User: A phenylalanine on a strand near the N-terminus marks this site on a plasmid stabilization protein from Candidatus Magasanikbacteria. How does the starting nanobody engage it? Both chains are numbered sequentially, without an antibody scheme.

Target: MHIFFHRVYLKRFHRLSPFIKRLTERTIQIFKENPFDPRLHNHVLHGSMNGRRAISVTHEVRIIFEEKDSHTIILFLDIGRHDQVY

Starting nanobody: QVQLVESGGGLVQAGDSLRVSCAGSGFTFEDNAMGWFRQAPGKEREFVASIFLEGLTDYADSVRGRFTISRDNAESMMYLQMNSLKPEDTAVYYCAASRIFILGADTESLYDYWGQGTQVTVSS

Computed backbone of the complex, before any changes:
Amino acid sequence: MHIFFHRVYLKRFHRLSPFIKRLTERTIQIFKENPFDPRLHNHVLHGSMNGRRAISVTHEVRIIFEEKDSHTIILFLDIGRHDQVY
Amino acid sequence: QVQLVESGGGLVQAGDSLRVSCAGSGFTFEDNAMGWFRQAPGKEREFVASIFLEGLTDYADSVRGRFTISRDNAESMMYLQMNSLKPEDTAVYYCAASRIFILGADTESLYDYWGQGTQVTVSS
């Protein structure tokens, strides 16, 4: 599995608190081991976000991503609070 | 100009530990994926470990649990701690860096910059 990171994701990630950064890294490690781990709440998005998915870092903080080639190529597009990324 | 320079290689006995280092210059360590590869005589260069951001790591199965990759962005250094060394770990070890923001960078083509290597020899 290759996970690529968009510049928007990196910019917003670097503005997160150290605590949320650590939780984000743990969330990504869970995703790497099993993208469908129930803790991730991995789900498809609709409407203007059609073709994208989300996972949860916390109740409020989400990672927005796309999948290609049967989950072998992942592009992390954005990270932030629900009202900032949708 | 980007430069990567490995150091810390040497001759050790099976079961020993060794730490190799990679000093970087000419780029910011901030978001670059970095990794270690190795090449044994007569073999293709193979992936050993990679690191992205503050702790997103990946390892070849042959070294998982024995090797630890780390980095210090303030000092522009990357490290590979090698424990429980085996004769089959004998190789030239190369550090590498990518311009791509990636986790799981386990192939040579994903890396843009390479060091000249440091020899690690493990005797039985």
């Amino acid at each position: 599995m290759h996970i690529f990171f968009h510049r928007v994701y990196l910019k917003r990630f670097h503005r997160l608190s150290p605590f949320i950064k650590r939780l984000t890294e743990r969330t990504i490690q869970i995703f790497k081991e099993n993208p469908f781990d129930p803790r991730l709440h991995n789900h498809v998005l609709h409407g203007s976000m059609n073709g994208r998915r989300a996972i949860s870092v916390t109740h409020e903080v989400r990672i927005i991503f796309e999948e290609k080639d049967s989950h072998t190529i992942i592009l992390f597009l954005d990270i932030g609070r629900h009202d900032q990324v949708y | 100009q980007v430069q990567l320079v490995e150091s810390g290689g040497g001759l050790v006995q099976a079961g020993d530990s060794l730490r190799v280092s990679c000093a970087g210059s000419g780029f910011t360590f901030e978001d670059n994926a970095m990794g270690w590869f190795r090449q044994a005589p007569g073999k293709e260069r193979e992936f050993v470990a990679s690191i992205f951001l503050e702790g997103l790591t990946d390892y070849a199965d042959s070294v998982r649990g024995r090797f630890t990759i780390s980095r210090d962005n303030a000092e522009s250094m990357m490290y590979l701690q090698m424990n429980s060394l085996k004769p089959e770990d004998t190789a030239v070890y190369y550090c590498a860096a990518s311009r791509i923001f990636i986790l799981g960078a386990d192939t040579e083509s994903l890396y843009d910059y390479w060091g000249q290597g440091t020899q690690v020899t493990v005797s039985s």

Model: That residue is the target's F5. The nanobody's CDR3 pairs with its strand through backbone hydrogen bonds, while CDR2 meets F5 and the helix bearing target E25, I28 and K32. Every structure and binding outcome here is computed, with no measurement behind it.

User: The first round mutates the nanobody, F to S at position 101. F101 packs on target F5 and L10 and pairs with the F5 backbone. What happens?

Model: Predicted affinity decreases sharply, and no reliable pose emerges. Serine is probably too short to reach L10.

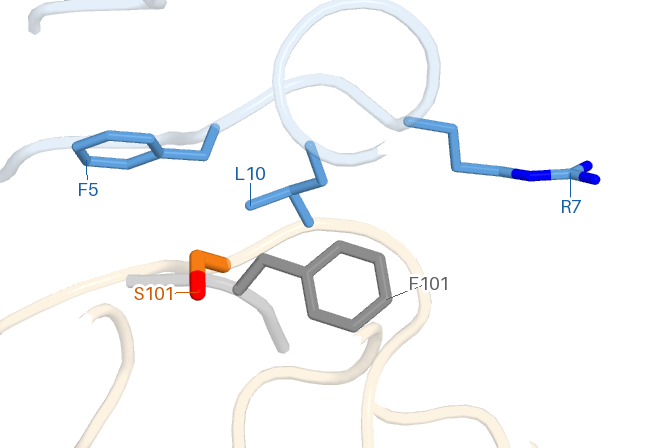
F to S at position 101 near target F5, R7 and L10, with the old side chain gray, the new one orange and target residues blue. In every panel, a dashed line is a polar contact in that particular model; the text follows the consensus of the predictions, so the two can differ.

User: What about G to Q at position 104, whose backbone hydrogen bonds to target H2?

Model: It comes out far behind in the prediction, with its placement uncertain. The loop may need glycine's small size or flexibility here.

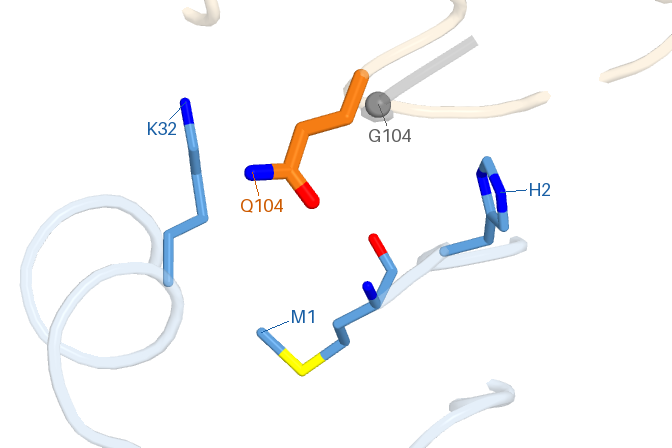
G to Q at position 104, beside target M1, H2 and K32.

User: And I to V at position 102, which rests on target H2 and F4?

Model: This is inferior by the score. Valine keeps F4 but loses H2, and the nanobody's F101 stops packing on F5. One carbon fewer seems to loosen the fit along the strand.

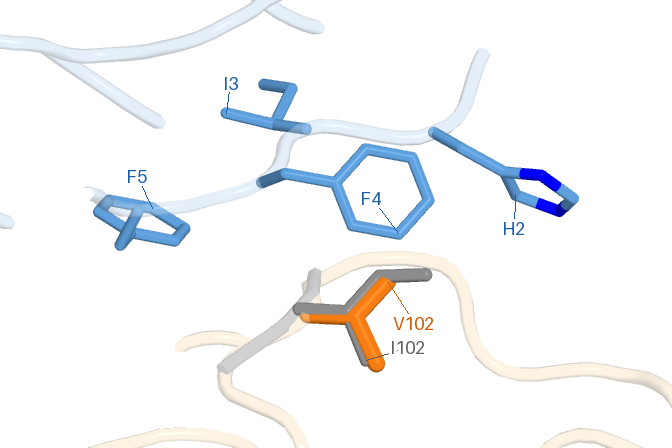
V replacing I at position 102, along target H2, I3, F4 and F5.

User: In CDR2, L56 lies against target E25 and I28. How does L to M at position 56 fare?

Model: It is predicted to diminish binding greatly, leaving no dependable pose. Both residues are hydrophobic, so leucine's shape likely matters.

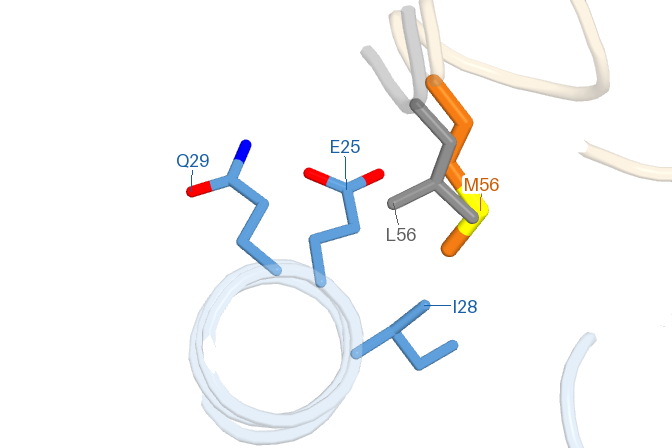
L to M at position 56, with target E25, I28 and Q29.

User: Take D to G at position 106. The aspartate hydrogen bonds to target H2.

Model: The variant is far inferior by the score and cannot be placed with confidence. Losing the carboxylate plausibly removes an anchor and leaves the loop floppier.

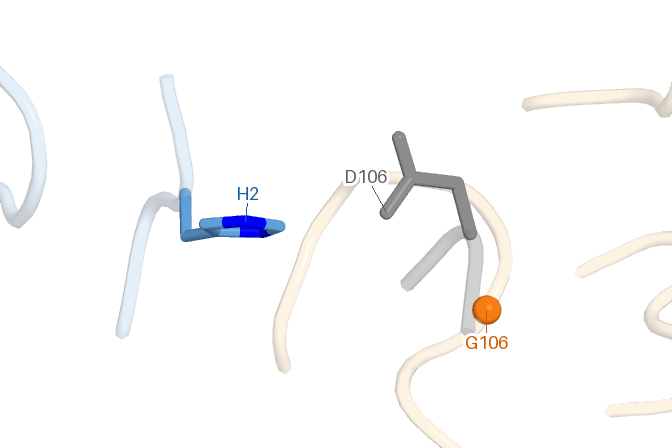
D to G at position 106, next to target H2.

User: What of F to T at position 101, again replacing the ring on target F5 and L10?

Model: Predicted affinity decreases steeply, and the pose is unresolved. Like serine, threonine probably lacks the reach.

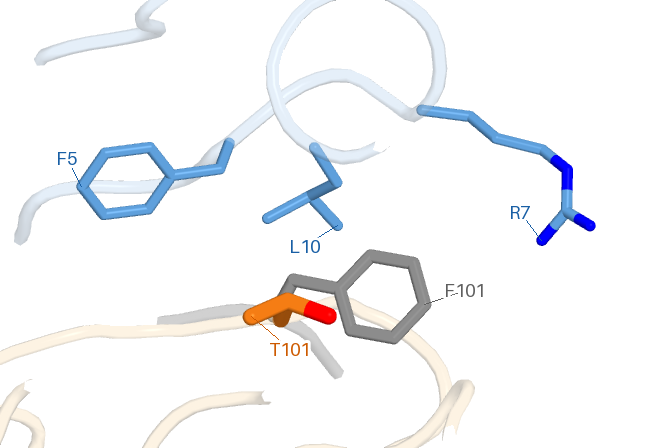
F to T at position 101, near target F5, R7 and L10.

User: G55 only grazes target E25 and Q29. What does G to D at position 55 do?

Model: It comes out well behind in the prediction, without a trustworthy pose. Repulsion between the new acid and E25 is a plausible cause.

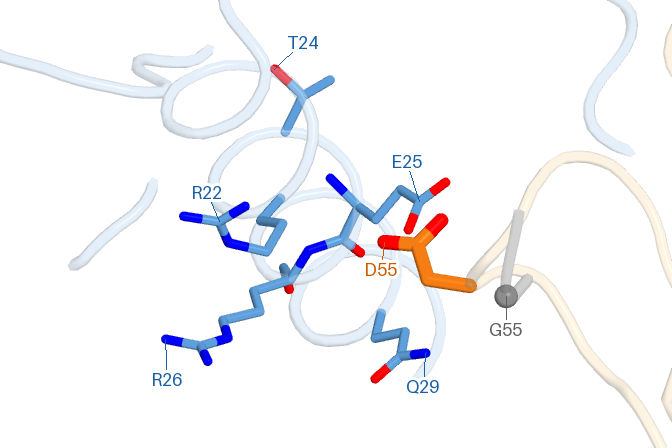
G to D at position 55, laid onto the earlier design's pose, with target R22, T24, E25, R26 and Q29.

User: How about F to K at position 101, where the ring touches target F5 and L10?

Model: Predicted affinity increases, and this becomes the incumbent. K101 gives up packing on F5 but keeps the backbone bond and the L10 contact, while the nanobody's T57 gains a backbone hydrogen bond to target Q29. Lysine's long carbon stem apparently supplies the reach that serine and threonine lack.

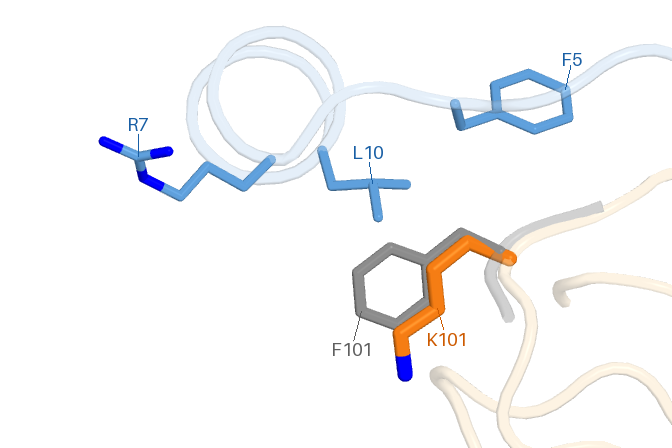
K in place of F at position 101, with target F5, R7 and L10.

User: On that incumbent, consider L to P at position 103. L103 pairs with the backbone of target I3 and packs on I3, F5 and K32.

Model: The mutation is predicted to diminish binding severely, and no convincing complex forms. Proline has no amide hydrogen, which probably disrupts strand pairing.

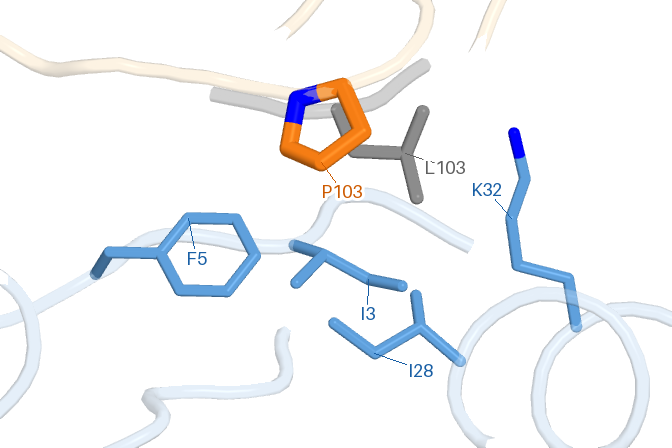
L to P at position 103, among target I3, F5, I28 and K32.

User: And L to I at position 103, starting from the same contacts?

Model: It too is far inferior by the score, with no settled pose. Branching next to the backbone may fit this pocket poorly.

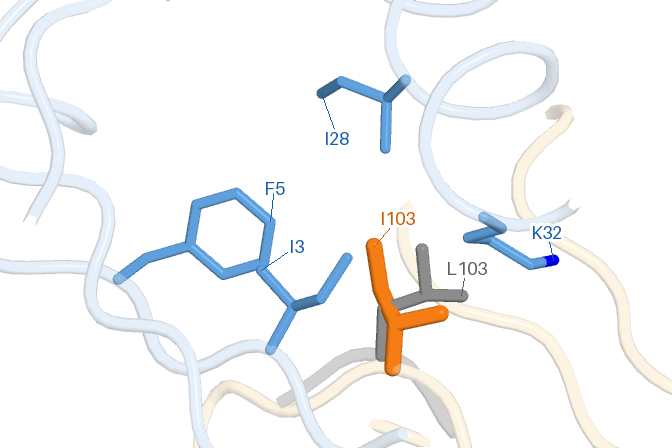
L to I at position 103, facing target I3, F5, I28 and K32.

User: L56 now touches target F5 as well as E25 and I28. What follows from L to P at position 56?

Model: A large decrease in predicted affinity, and an uncertain pose. Proline likely sacrifices that packing and constrains CDR2.

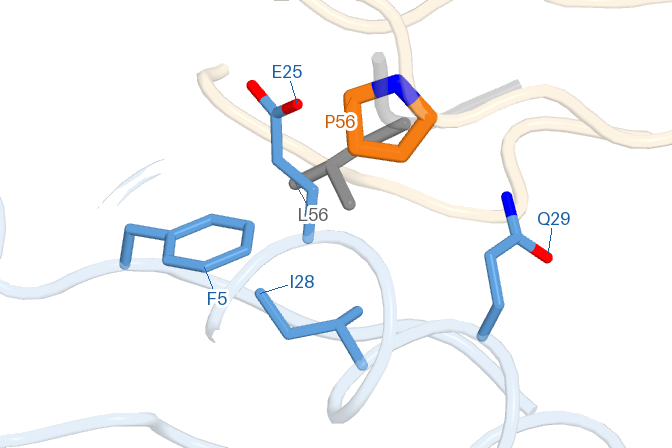
L to P at position 56, near target F5, E25, I28 and Q29.

User: The backbone of G55 now hydrogen bonds to target E25 and Q29. What about G to R at position 55?

Model: It comes out ahead in the prediction and takes over as incumbent. R55 packs on E25 and forms a salt bridge with it, though it sits near the like-charged target R22. Covering the helix with a nonacidic side chain may be what helps.

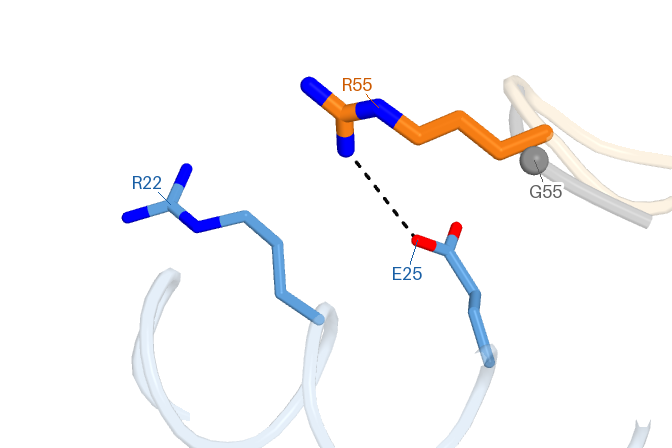
G to R at position 55, with target R22 and E25.

User: Next is L to F at position 103, where leucine contacts target I3, F5 and K32.

Model: This is predicted to boost binding, so it joins K101 and R55 in the incumbent. F103 keeps those contacts and the strand pairing, and adds target I28 and Q29. The nanobody's E54 and R55 gain backbone hydrogen bonds to E25, while T57 loses its bond to K32. The ring seems to fill the space between strand and helix more completely.

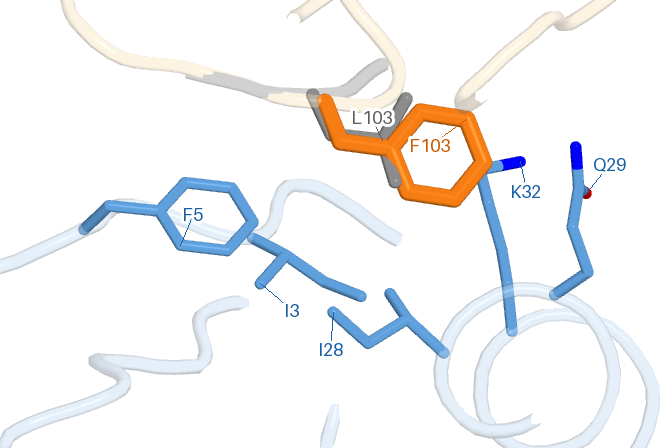
L to F at position 103, amid target I3, F5, I28, Q29 and K32.

User: What does I to D at position 102 do, given isoleucine's packing on target H2 and F4?

Model: It falls far behind the incumbent in the prediction. D102 touches both residues and hydrogen bonds to H2, but the nanobody's D106 loses its own bond to H2. The acids may compete, and a charge probably suits the F4 ring poorly.

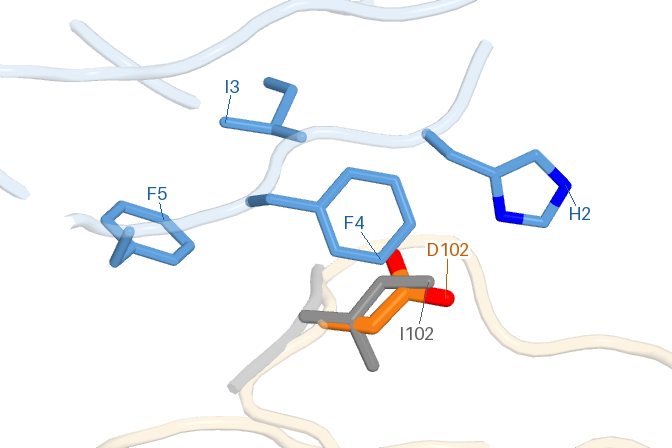
I to D at position 102, along target H2, I3, F4 and F5.

User: E54 makes a backbone hydrogen bond to target E25, with their negative charges close together. How does E to Q at position 54 compare?

Model: The two are about level by the score, and the incumbent stays. Q54 keeps the bond and removes the charge pairing, suggesting that this repulsion costs little.

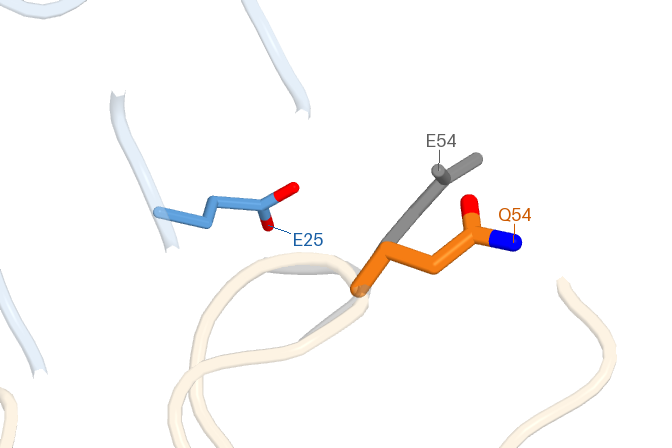
E to Q at position 54, beside target E25.

User: And R to I at position 55? The arginine packs on target R22 and E25, salt bridges to E25, and bonds through the backbone to E25 and Q29.

Model: Predicted affinity is essentially unchanged, so R55 remains. I55 keeps the backbone bonds and packs on E25 and Q29. Elsewhere in the nanobody, L53 gains contact with E25, while T57 loses its backbone bond to Q29 and F103 its packing there. The salt bridge appears dispensable when other packing replaces it.

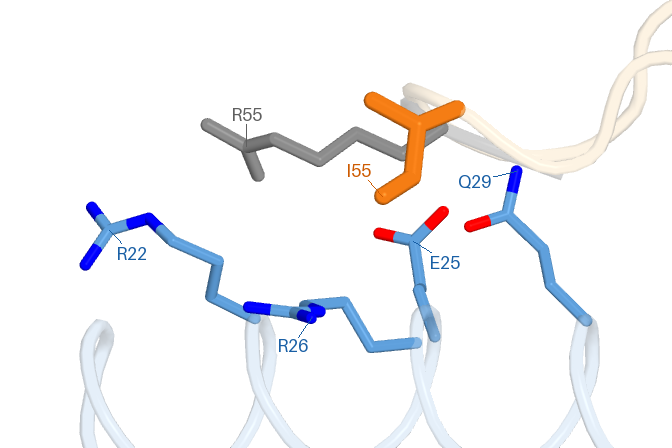
R to I at position 55, with target R22, E25, R26 and Q29.

User: What about L to F at position 56, which sits on target E25 and I28?

Model: Predicted affinity decreases heavily. F56 touches both, but the nanobody's E54 and R55 lose backbone bonds to E25, and T57 loses its backbone bond to Q29. The bulkier ring probably pries CDR2 away from the helix.

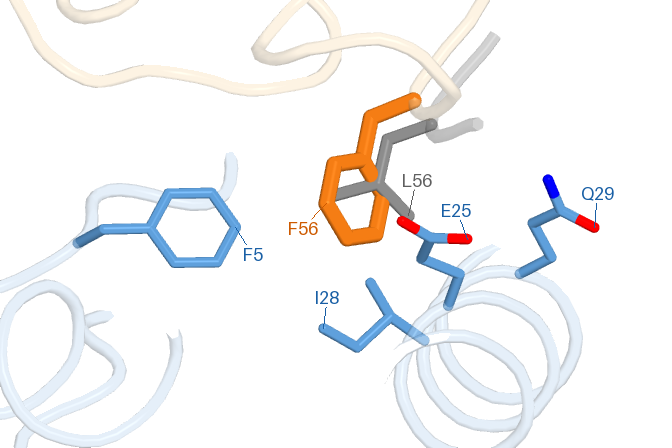
L to F at position 56, against target F5, E25, I28 and Q29.

User: Consider F to I at position 103. The ring touches target I3, F5, I28, Q29 and K32.

Model: The result is far inferior by the score. I103 keeps the strand pairing but loses I28 and Q29. The nanobody's T57 regains its bond to K32, but E54 and R55 lose backbone bonds to E25, and D106 releases H2. Isoleucine seems unable to span the pocket.

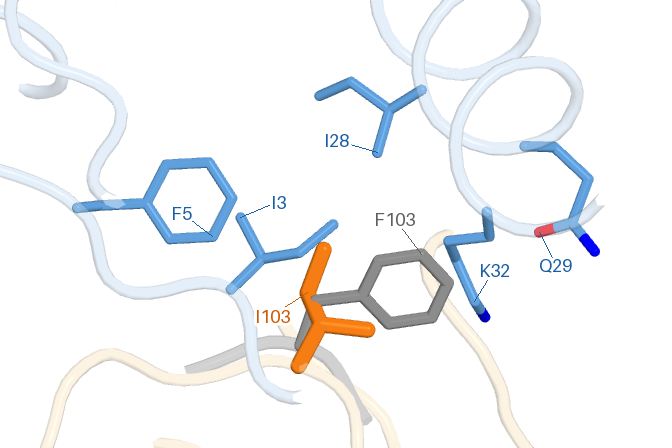
F to I at position 103, among target I3, F5, I28, Q29 and K32.

User: Which design stands best overall?

Model: The one with G to R at position 55, F to K at position 101 and L to F at position 103. It comes out far ahead of the start in the prediction, with a confidently modelled interface.

Final nanobody: QVQLVESGGGLVQAGDSLRVSCAGSGFTFEDNAMGWFRQAPGKEREFVASIFLERLTDYADSVRGRFTISRDNAESMMYLQMNSLKPEDTAVYYCAASRIKIFGADTESLYDYWGQGTQVTVSS

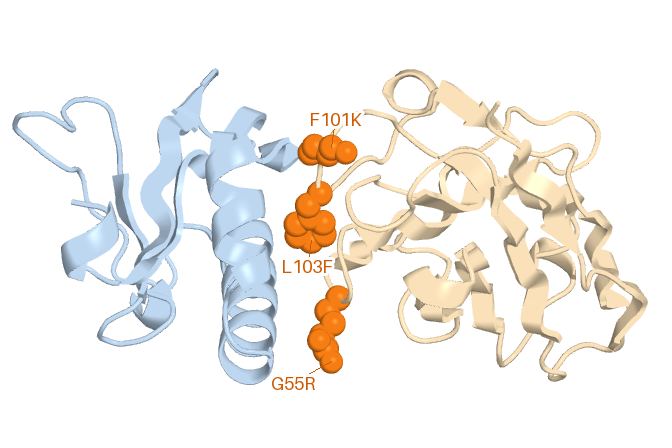
The whole final complex, with the target pale blue, the nanobody pale orange and side chains that differ from the start as orange spheres.

User: So what does this target want from a binder?

Model: The predictions favor a CDR3 that pairs with the backbone of target I3 and F5. That takes a long side chain at 101 reaching L10, isoleucine at 102 over H2 and F4, and phenylalanine at 103 bridging strand and helix, with G104 and D106 holding H2.

In CDR2, they favor leucine at 56 against target I28, and arginine or isoleucine at 55 against E25, while 54 accepts glutamate or glutamine. The nanobody's D31 bond to H14 and D58 salt bridge to K32 are present at both start and finish, but untested.

They disfavor short polar residues at 101, valine at 102, aspartate at 55 or 102, proline or isoleucine at 103, and methionine, proline or phenylalanine at 56, as well as glutamine at 104 and glycine at 106.